Nanobody substitutions against a bacterial anti-sigma factor antagonist

Target, a bacterial anti-sigma factor antagonist (possibly one domain of it): MGAILNTTAFVSDKVQTNGDISVIKVKGYLDATTSEELDSKIDEMLKAKHFNIIVDLHEVEYVSSMGWGVFLSKIRDVRMNDGDLKLARMQPDVYEVYRVLEFELFLKSYDTLAEAIAGFSRNGHAIS

Starting nanobody, numbered sequentially along the chain: QVQLVESGGGLVQAGGSLRLSCAASGSTFSIFMMGWYRQAPGKQRDFLAVILDNGIPMYADSVKGRFTISRDNAKNTAYLQMNSLKVEDTAVYYCAAVQLKRGAYKYWGQGTQVTVSS

Folding the sequences together gives this model.
């Protein structure tokens, strides 16, 4: 069982950002193999200068340590380019891991895509 | 269930170093993420570092650059190398093991005291 990755560039007319917001939709399980696919997809986006990234986890039932490792390793590069990597719509079991391991110290998470997009607002200052 | 025993704590002068160990038994060590936490008197337990089962480490900003987490799966042991210690690092240090099976289960050790004198 692998994950299916889809990418959508997203621009909000009501949110002032320095660039497009890209949404990566993931489905299924982020195991060792599908995590490598996600890692490569994020690398492609960074090479294309897309530094405002939301990973939509609404259809993800499980994230392995490899999957968490992708998020934790990539956010440094993204933030060095004045962007952010935000998580959205985690299912309860995935959110429990996020909370128990205190990953909120490193990664921001939102209940909805709208809230995640709003997190790139210049009115909320670029650091969020 | 997994049992965790910390060791390596003690008294050290500011600027010094200590290496903490967390020995695990009772379950397969390689499936756990391993973390280190500390609790100073009258304060909440603070996260310090985690090392994933694939060896990727992450650190709290307060200890980044001074502390290094590592693991040796053959010895069922996680380590915390603490350098450039400060009086503010005085606390009981706990290791934790986290199992990722449809949610998370966290197991705690009993703790080891670290006291940093000026």
């Amino acid at each position: 069982m692998g994950a299916i990755l889809n990418t959508t560039a997203f621009v909000s007319d009501k949110v002032q950002t320095n660039g497009d917001i890209s949404v990566i939709k993931v489905k299924g399980y982020l195991d060792a193999t599908t995590s490598e696919e996600l890692d490569s997809k994020i690398d492609e986006m960074l090479k294309a200068k897309h530094f405002n990234i939301i990973v939509d986890l609404h259809e993800v039932e499980y994230v392995s340590s490899m999957g968490w490792g992708v998020f934790l390793s990539k956010i440094r590069d993204v933030r060095m380019n004045d962007g952010d990597l935000k998580l959205a719509r985690m299912q309860p079991d995935v959110y429990e891991v996020y909370r128990v391991l205190e990953f909120e110290l490193f990664l921001k998470s939102y209940d909805t895509l709208a809230e995640a997009i709003a997190g790139f607002s210049r009115n909320g200052h670029a650091i969020s | 269930q997994v049992q965790l025993v910390e060791s390596g704590g003690g008294l050290v002068q500011a600027g010094g170093s200590l290496r903490l160990s967390c020995a695990a038994s009772g379950s397969t060590f390689s499936i756990f993420m391993m973390g280190w936490y500390r609790q100073a008197p009258g304060k909440q337990r603070d996260f310090l570092a985690v090392i994933l089962d694939n060896g990727i480490p992450m650190y709290a900003d307060s200890v980044k650059g001074r502390f290094t987490i590592s693991r040796d799966n053959a010895k069922n042991t996680a380590y915390l190398q603490m350098n450039s210690l400060k009086v503010e690092d005085t606390a009981v240090y706990y290791c934790a093991a986290v199992q990722l099976k449809r949610g998370a289960y966290k197991y705690w050790g009993q703790g080891t005291q670290v006291t940093v004198s000026s």

All structures and changes in binding described here are computational predictions, and none has been confirmed by measurement.

Round 1. Does N54Q/P57A cost the starting design anything in binding?

Prediction: No, it gains a great deal. In the binder's CDR2, Gln54 keeps the contact Asn54 had with target Met66, and its longer side chain adds a hydrogen bond to the backbone of target Ser65. Position 57 makes no steady contact either way, but removing proline may let the loop settle: binder Leu52 now rests against target Trp68 and Leu72. Either substitution could be responsible, and both carry forward in the best design so far.

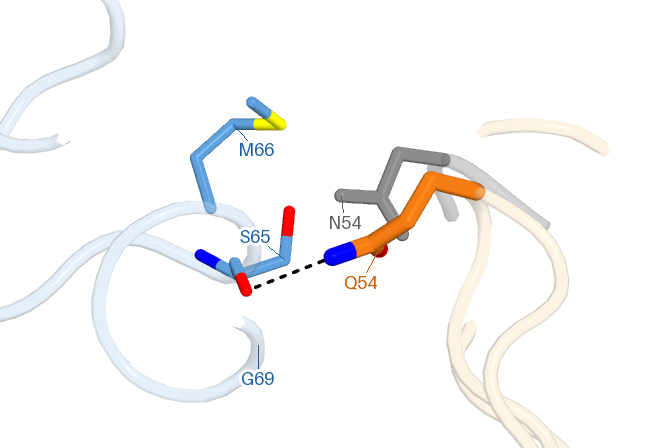
N54Q beside target Ser65, Met66 and Gly69, with the old side chain gray, the new one orange and target residues blue. These views use one predicted model apiece and draw its polar contacts as dashes; the text counts only contacts that most of the models share.

Round 2. Tell me whether Y59R/L100H/K101S affects binding.

Prediction: It seems to; binding weakens. In CDR3, binder Leu100 lay against target Ser64 and Val97. Histidine gives these up for contact with target Ser65 and a hydrogen bond from its own backbone to target Tyr62. Binder positions 59 and 101 only graze the target before and after. Lost hydrophobic contact is a plausible cause, though not an isolated one.

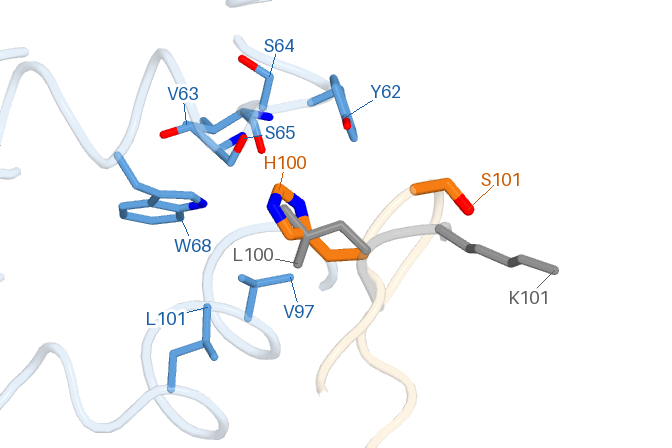
L100H/K101S near target Tyr62, Ser64, Ser65 and Val97.

Round 3. Does M33R/I56H/G103R improve binding, or is it a liability?

Prediction: It is a serious liability. The binder gains a hydrogen bond from CDR1 Arg33 to target Ser65 and a salt bridge from Arg103 to target Glu96, while His56 adds target Leu72 to the Gly69 that isoleucine touched. But Arg33 puts a charge where methionine met the hydrophobic target Leu101, and binder Leu52 leaves target Trp68 and Leu72. The new polar bonds may not repay those costs.

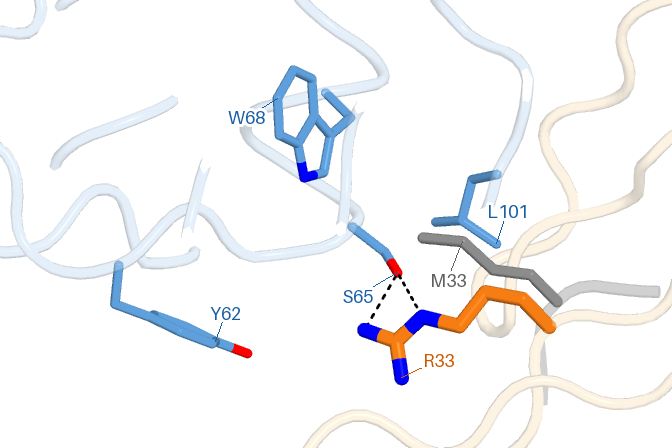
M33R with target Tyr62, Ser65, Trp68 and Leu101.

Round 4. Is the V98D variant a stronger binder than the best design so far, or a weaker one?

Prediction: A much weaker one. Binder Val98, in CDR3, sat on target Val100 and Leu101. Aspartate keeps only the leucine contact, and binder Ala104 loses target Val97 and Val100. A carboxylate probably pays heavily for shedding water beside this nonpolar patch.

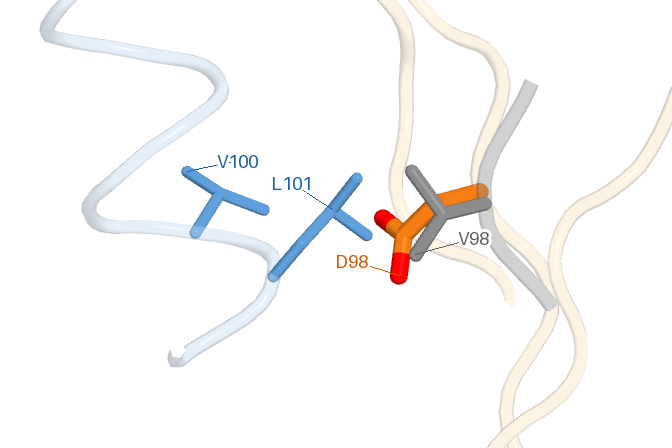
V98D beside target Val100 and Leu101.

Round 5. Sort V50D/I56Y/R102Y into one of three bins: stronger binder, weaker binder, or no change.

Prediction: Weaker binder, by a wide margin. No reliable bound arrangement emerges, so the new contacts are unknown. Binder Val50 had been at the edge of target Leu101 and Phe103, an unpromising place for a charge, and Ile56 lay on target Gly69, where tyrosine might crowd the helix. Binder Arg102 only brushed target Asp93. The blame cannot be divided.

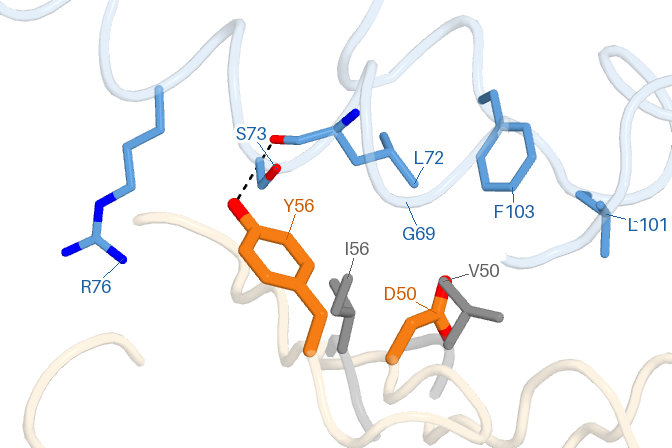
I56Y/V50D with target Gly69, Leu72, Leu101 and Phe103.

Round 6. Does D53E/L100Y/A104P cost us any binding?

Prediction: Yes, binding is lost. Binder Glu53 preserves aspartate's hydrogen bond to target Ser65. Binder Tyr100 keeps target Val97 but trades Ser64 for Tyr62, and Pro104 trades target Val100 for Glu96. The binder's framework Phe47 also loses target Glu102. A bulky ring and a rigid proline may together seat CDR3 less well.

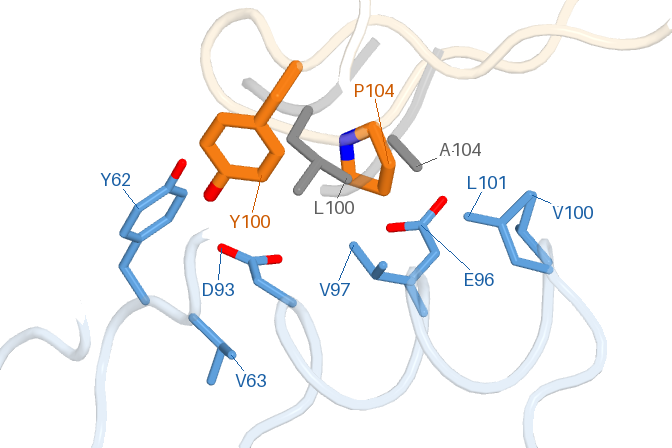
L100Y/A104P near target Tyr62, Glu96, Val97 and Val100.

Round 7. Tell me whether L52R/V98N changes how the nanobody binds.

Prediction: It seems to; binding weakens sharply and the nanobody shifts on the target. Binder Leu52 had covered target Trp68 and Leu72, and Val98 had covered target Val100 and Leu101. Neither replacement holds a steady contact, and the hydrogen bond from binder Asp53 to target Ser65 disappears. Making both hydrophobic contact points polar at once probably unseats the binder.

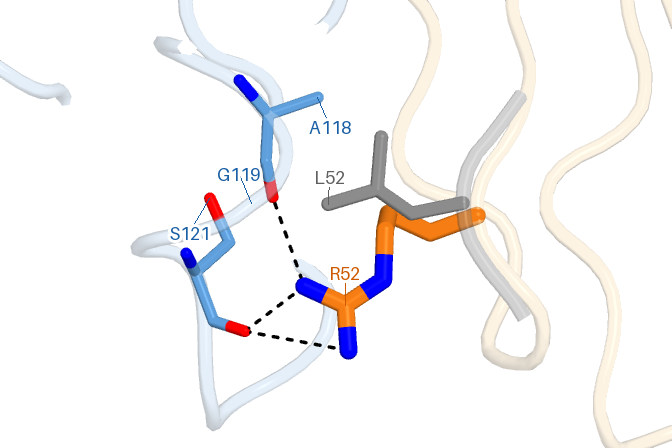
L52R with target Ala118, Gly119 and Ser121, the old binder overlaid on the new pose.

Round 8. Does R102H help binding, or hurt it?

Prediction: Neither; it is about neutral. Like arginine, histidine at this CDR3 position only skims target Asp93. Binder Gln54 picks up a hydrogen bond to target Ser65 without clear benefit, and the design keeps Arg102.

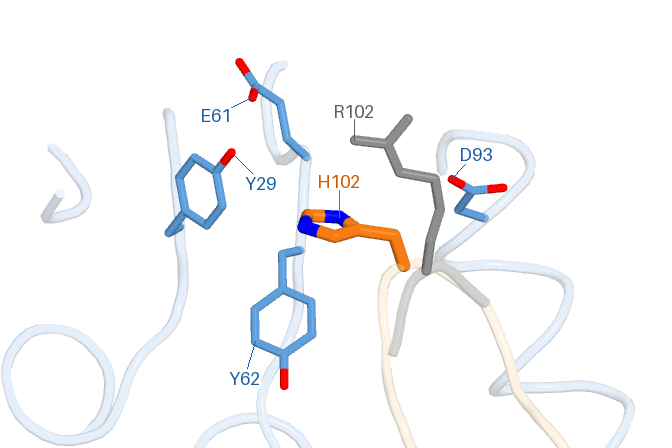
R102H near target Tyr62 and Asp93.

Round 9. Which better describes D53G/M58L/G103L: stronger than the best design so far, or weaker?

Prediction: Weaker. Binder Gly53 has no side chain to bond with target Ser65, Leu58 retains methionine's contacts with target Leu72 and Phe106, and Leu103 reaches target Asp93, which glycine hardly touched. Elsewhere, binder Leu52 loses target Trp68, and binder Lys106 no longer lies against target Val100. Glycine may loosen CDR2, but its effect is not tested separately.

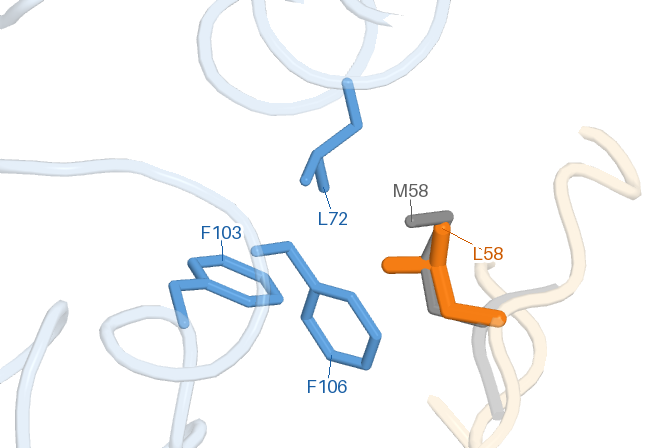
M58L with target Leu72, Phe103 and Phe106.

Round 10. Where does L100I belong: stronger binder, weaker binder, or no change?

Prediction: Stronger binder. Binder Ile100 keeps leucine's contacts with target Ser64 and Val97 and adds target Tyr62. The two side chains match in size and are both nonpolar, so the gain probably comes from shape, with isoleucine branching nearer the backbone. This becomes the best design so far.

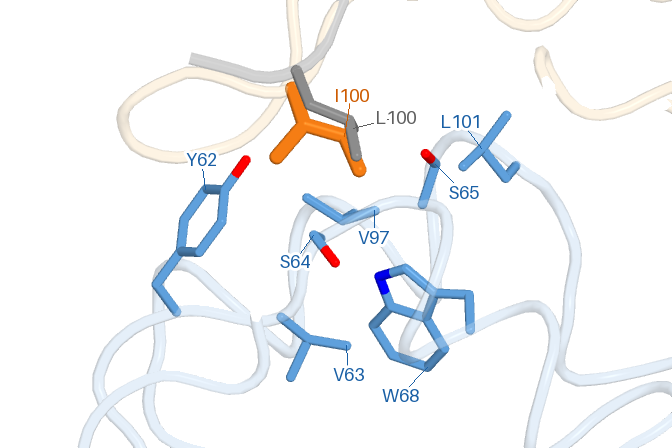
L100I among target Tyr62, Ser64 and Val97.

Round 11. Does D53N/K101Y/A104V cost anything in binding?

Prediction: No cost; binding holds about level. Binder Asn53 still hydrogen-bonds to target Ser65, suggesting that no charge is needed there. Binder Tyr101 just reaches target Tyr62, while Ile100 loses it. Binder Val104 keeps target Val100 but exchanges Val97 for Glu96. These substitutions are not carried forward.

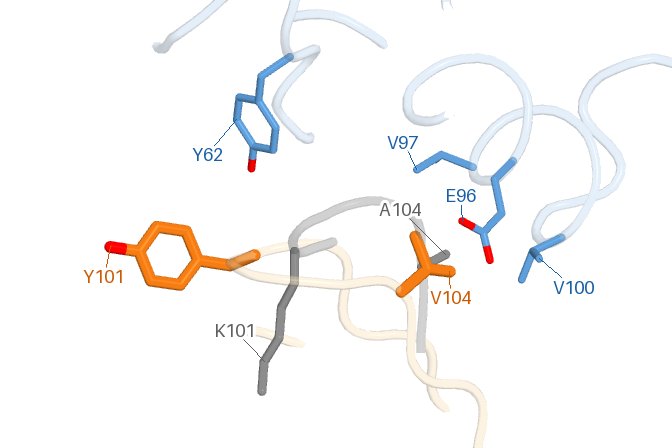
A104V/K101Y near target Tyr62, Glu96, Val97 and Val100.

Round 12. Tell me whether R102N affects binding.

Prediction: It seems to; binding weakens. Binder Arg102 lightly touched target Asp93 and Glu96, whereas asparagine makes no steady contact, and binder Ile100 slips off target Ser64. Lost attraction to the acidic pair could contribute, but mostly uncharged histidine was tolerated earlier, so charge alone is an incomplete explanation.

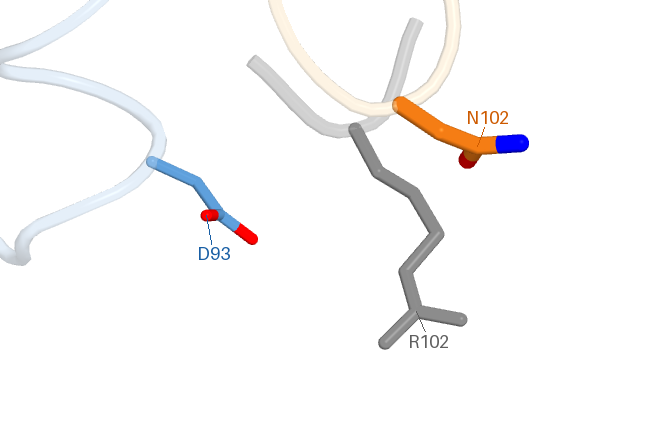
R102N with target Asp93.

Round 13. Does V98Q/G103L improve binding, or is it a liability?

Prediction: Neither; it is roughly neutral and is not kept. Binder Gln98 holds target Leu101 but loses Val100, while binder Leu103 settles against target Asp93 and Glu96. Binder Ile100 and Ala104 also gain target Leu101, perhaps offsetting lost contacts with target Trp68 and Ser64. In this pairing, position 98 accepts an uncharged polar residue.

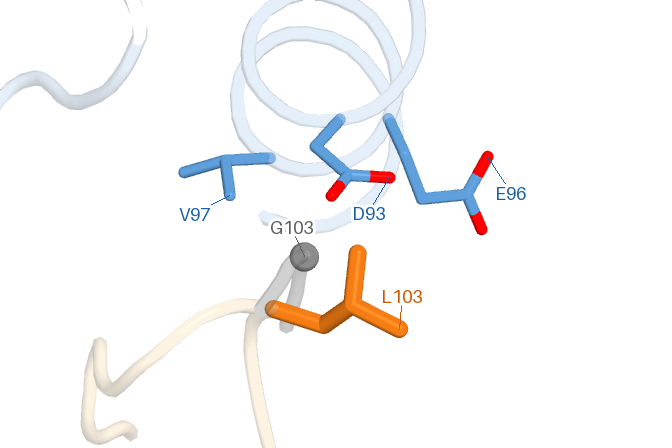
G103L beside target Asp93, Glu96 and Val97.

Round 14. Is M58W/A104T a stronger binder than the best design so far, or a weaker one?

Prediction: A far weaker one. Binder Met58, in CDR2, spanned target Leu72 and Phe106; tryptophan keeps the leucine but meets target Arg76 instead of the phenylalanine. Binder Thr104 keeps target Val97 but loses Val100, and Leu52 comes off target Trp68. The large ring may not fit where flexible methionine did, though threonine could share the blame.

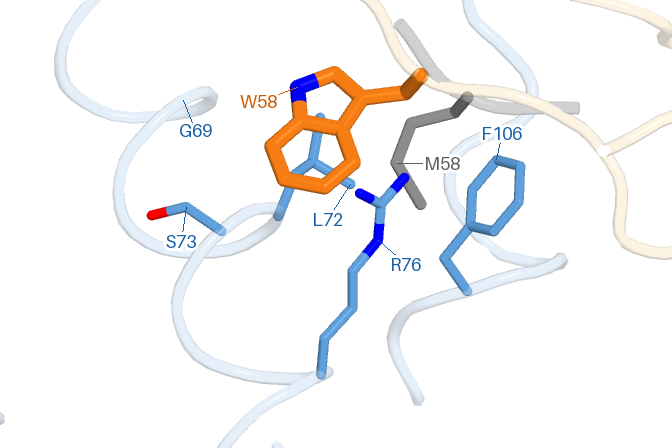
M58W with target Leu72, Arg76 and Phe106.

Round 15. Sort R102G: stronger binder, weaker binder, or no change.

Prediction: Weaker binder. Glycine leaves only a faint contact with target Asp93, and binder Ile100 again loses target Ser64. Such small changes do not explain the drop well. With arginine and histidine faring better than asparagine and glycine, a larger side chain may help support the loop.

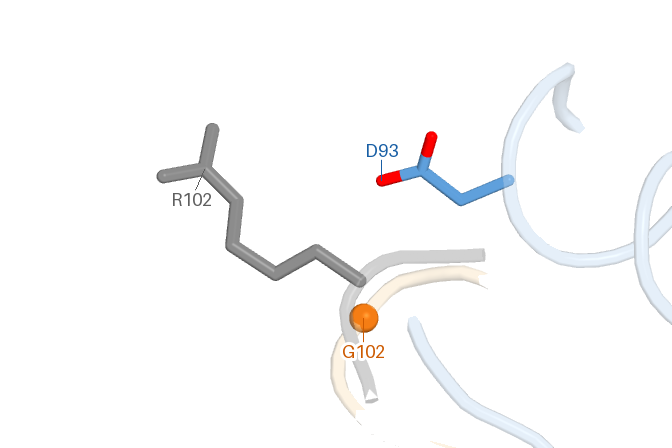
R102G with target Asp93.

Round 16. Does M33S/D53P/K101G cost us anything in binding?

Prediction: No, it gains binding. Binder Ser33 nearly gives up methionine's contact with target Leu101, Pro53 rests against target Ser65 instead of hydrogen-bonding to it, and Gly101 grazes target Tyr62. Around them, the binder's framework Tyr37 gains a hydrogen bond to target Glu102, Leu52 trades target Leu72 for Phe103, and Ile100 trades target Ser64 for Ser65. A stiffer CDR2 and smaller side chains may allow a better seating, but no one substitution can be credited. All three enter the best design so far.

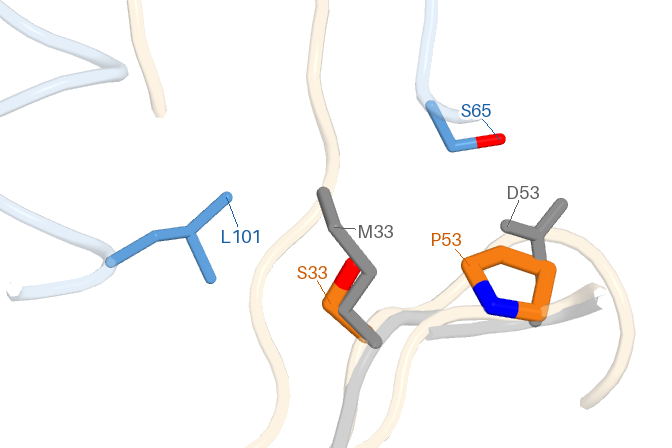
M33S/D53P with target Ser65 and Leu101.

Round 17. Tell me whether S33A/V98G/I100L affects binding.

Prediction: It seems to; binding weakens. Binder Ala33 is as marginal a contact as serine, but Gly98 loses most of valine's hold on target Val100 and Leu101. Binder Leu100 gives up target Tyr62 and Val97 while gaining Phe103. Thinner coverage of the hydrophobic patch is the likely cause, consistent with the earlier preference for isoleucine.

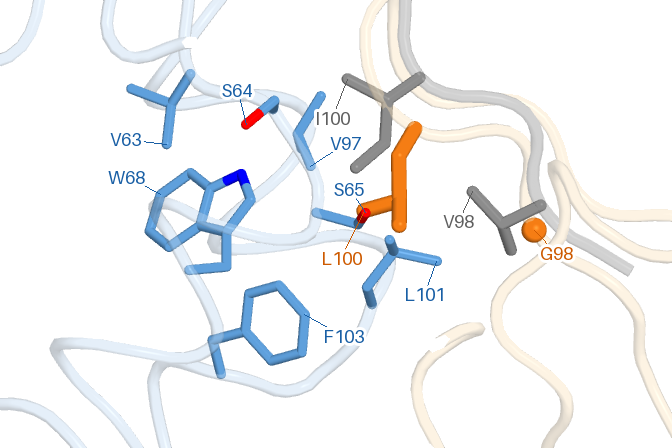
I100L/V98G near target Ser65, Val97, Leu101 and Phe103.

Round 18. Does V98F improve binding, or is it a liability?

Prediction: Neither; it is about neutral. Binder Phe98 covers target Val100 and Leu101 as valine did. Binder Leu52 regains target Leu72, but Lys106 loses its hydrogen bond to the backbone of target Val100. The extra bulk appears to fit without adding anything overall, and Val98 stays.

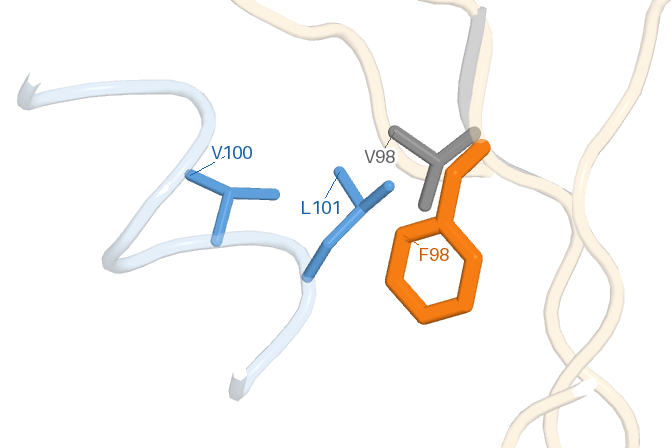
V98F beside target Val100 and Leu101.

The best design overall comes from round 16 and carries M33S/D53P/N54Q/P57A/L100I/K101G. It is predicted to bind far better than the starting nanobody, through a confidently modelled interface.

Final sequence: QVQLVESGGGLVQAGGSLRLSCAASGSTFSIFSMGWYRQAPGKQRDFLAVILPQGIAMYADSVKGRFTISRDNAKNTAYLQMNSLKVEDTAVYYCAAVQIGRGAYKYWGQGTQVTVSS

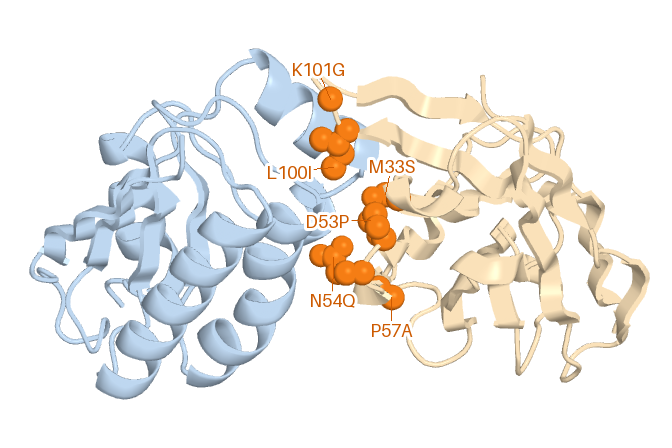
The final complex, with the target pale blue, the binder pale orange and side chains that differ from the start as orange spheres.

What does this target want from a binder? The predictions favor nonpolar coverage of two neighboring helical surfaces. On one, binder Leu52, Ile56 and Met58 meet target Trp68, Gly69 and Leu72. On the other, binder Val98, Ile100 and Ala104 cover target Val97, Val100 and Leu101, with Phe47 and Met58 reaching target Phe106. Isoleucine is favored over leucine at binder position 100, while position 98 takes valine or phenylalanine about equally.

Polar contacts complete the modelled interface: binder Gln54 with the backbone of target Ser65, Tyr37 with target Glu102, and Lys106 with the backbone of target Val100. The favored combination also has a small residue at binder position 33 and proline at 53, and keeps arginine at 102 despite its slight contact.

The clearest things to avoid, by these predictions, are aspartate at binder position 98 and asparagine or glycine at 102. Charges at binder positions 33, 50 and 52 and large rings at 56, 58 and 100 are also suspect, though each was tried only alongside other substitutions. An added hydrogen bond or salt bridge is not expected to rescue a design that disturbs the hydrophobic fit.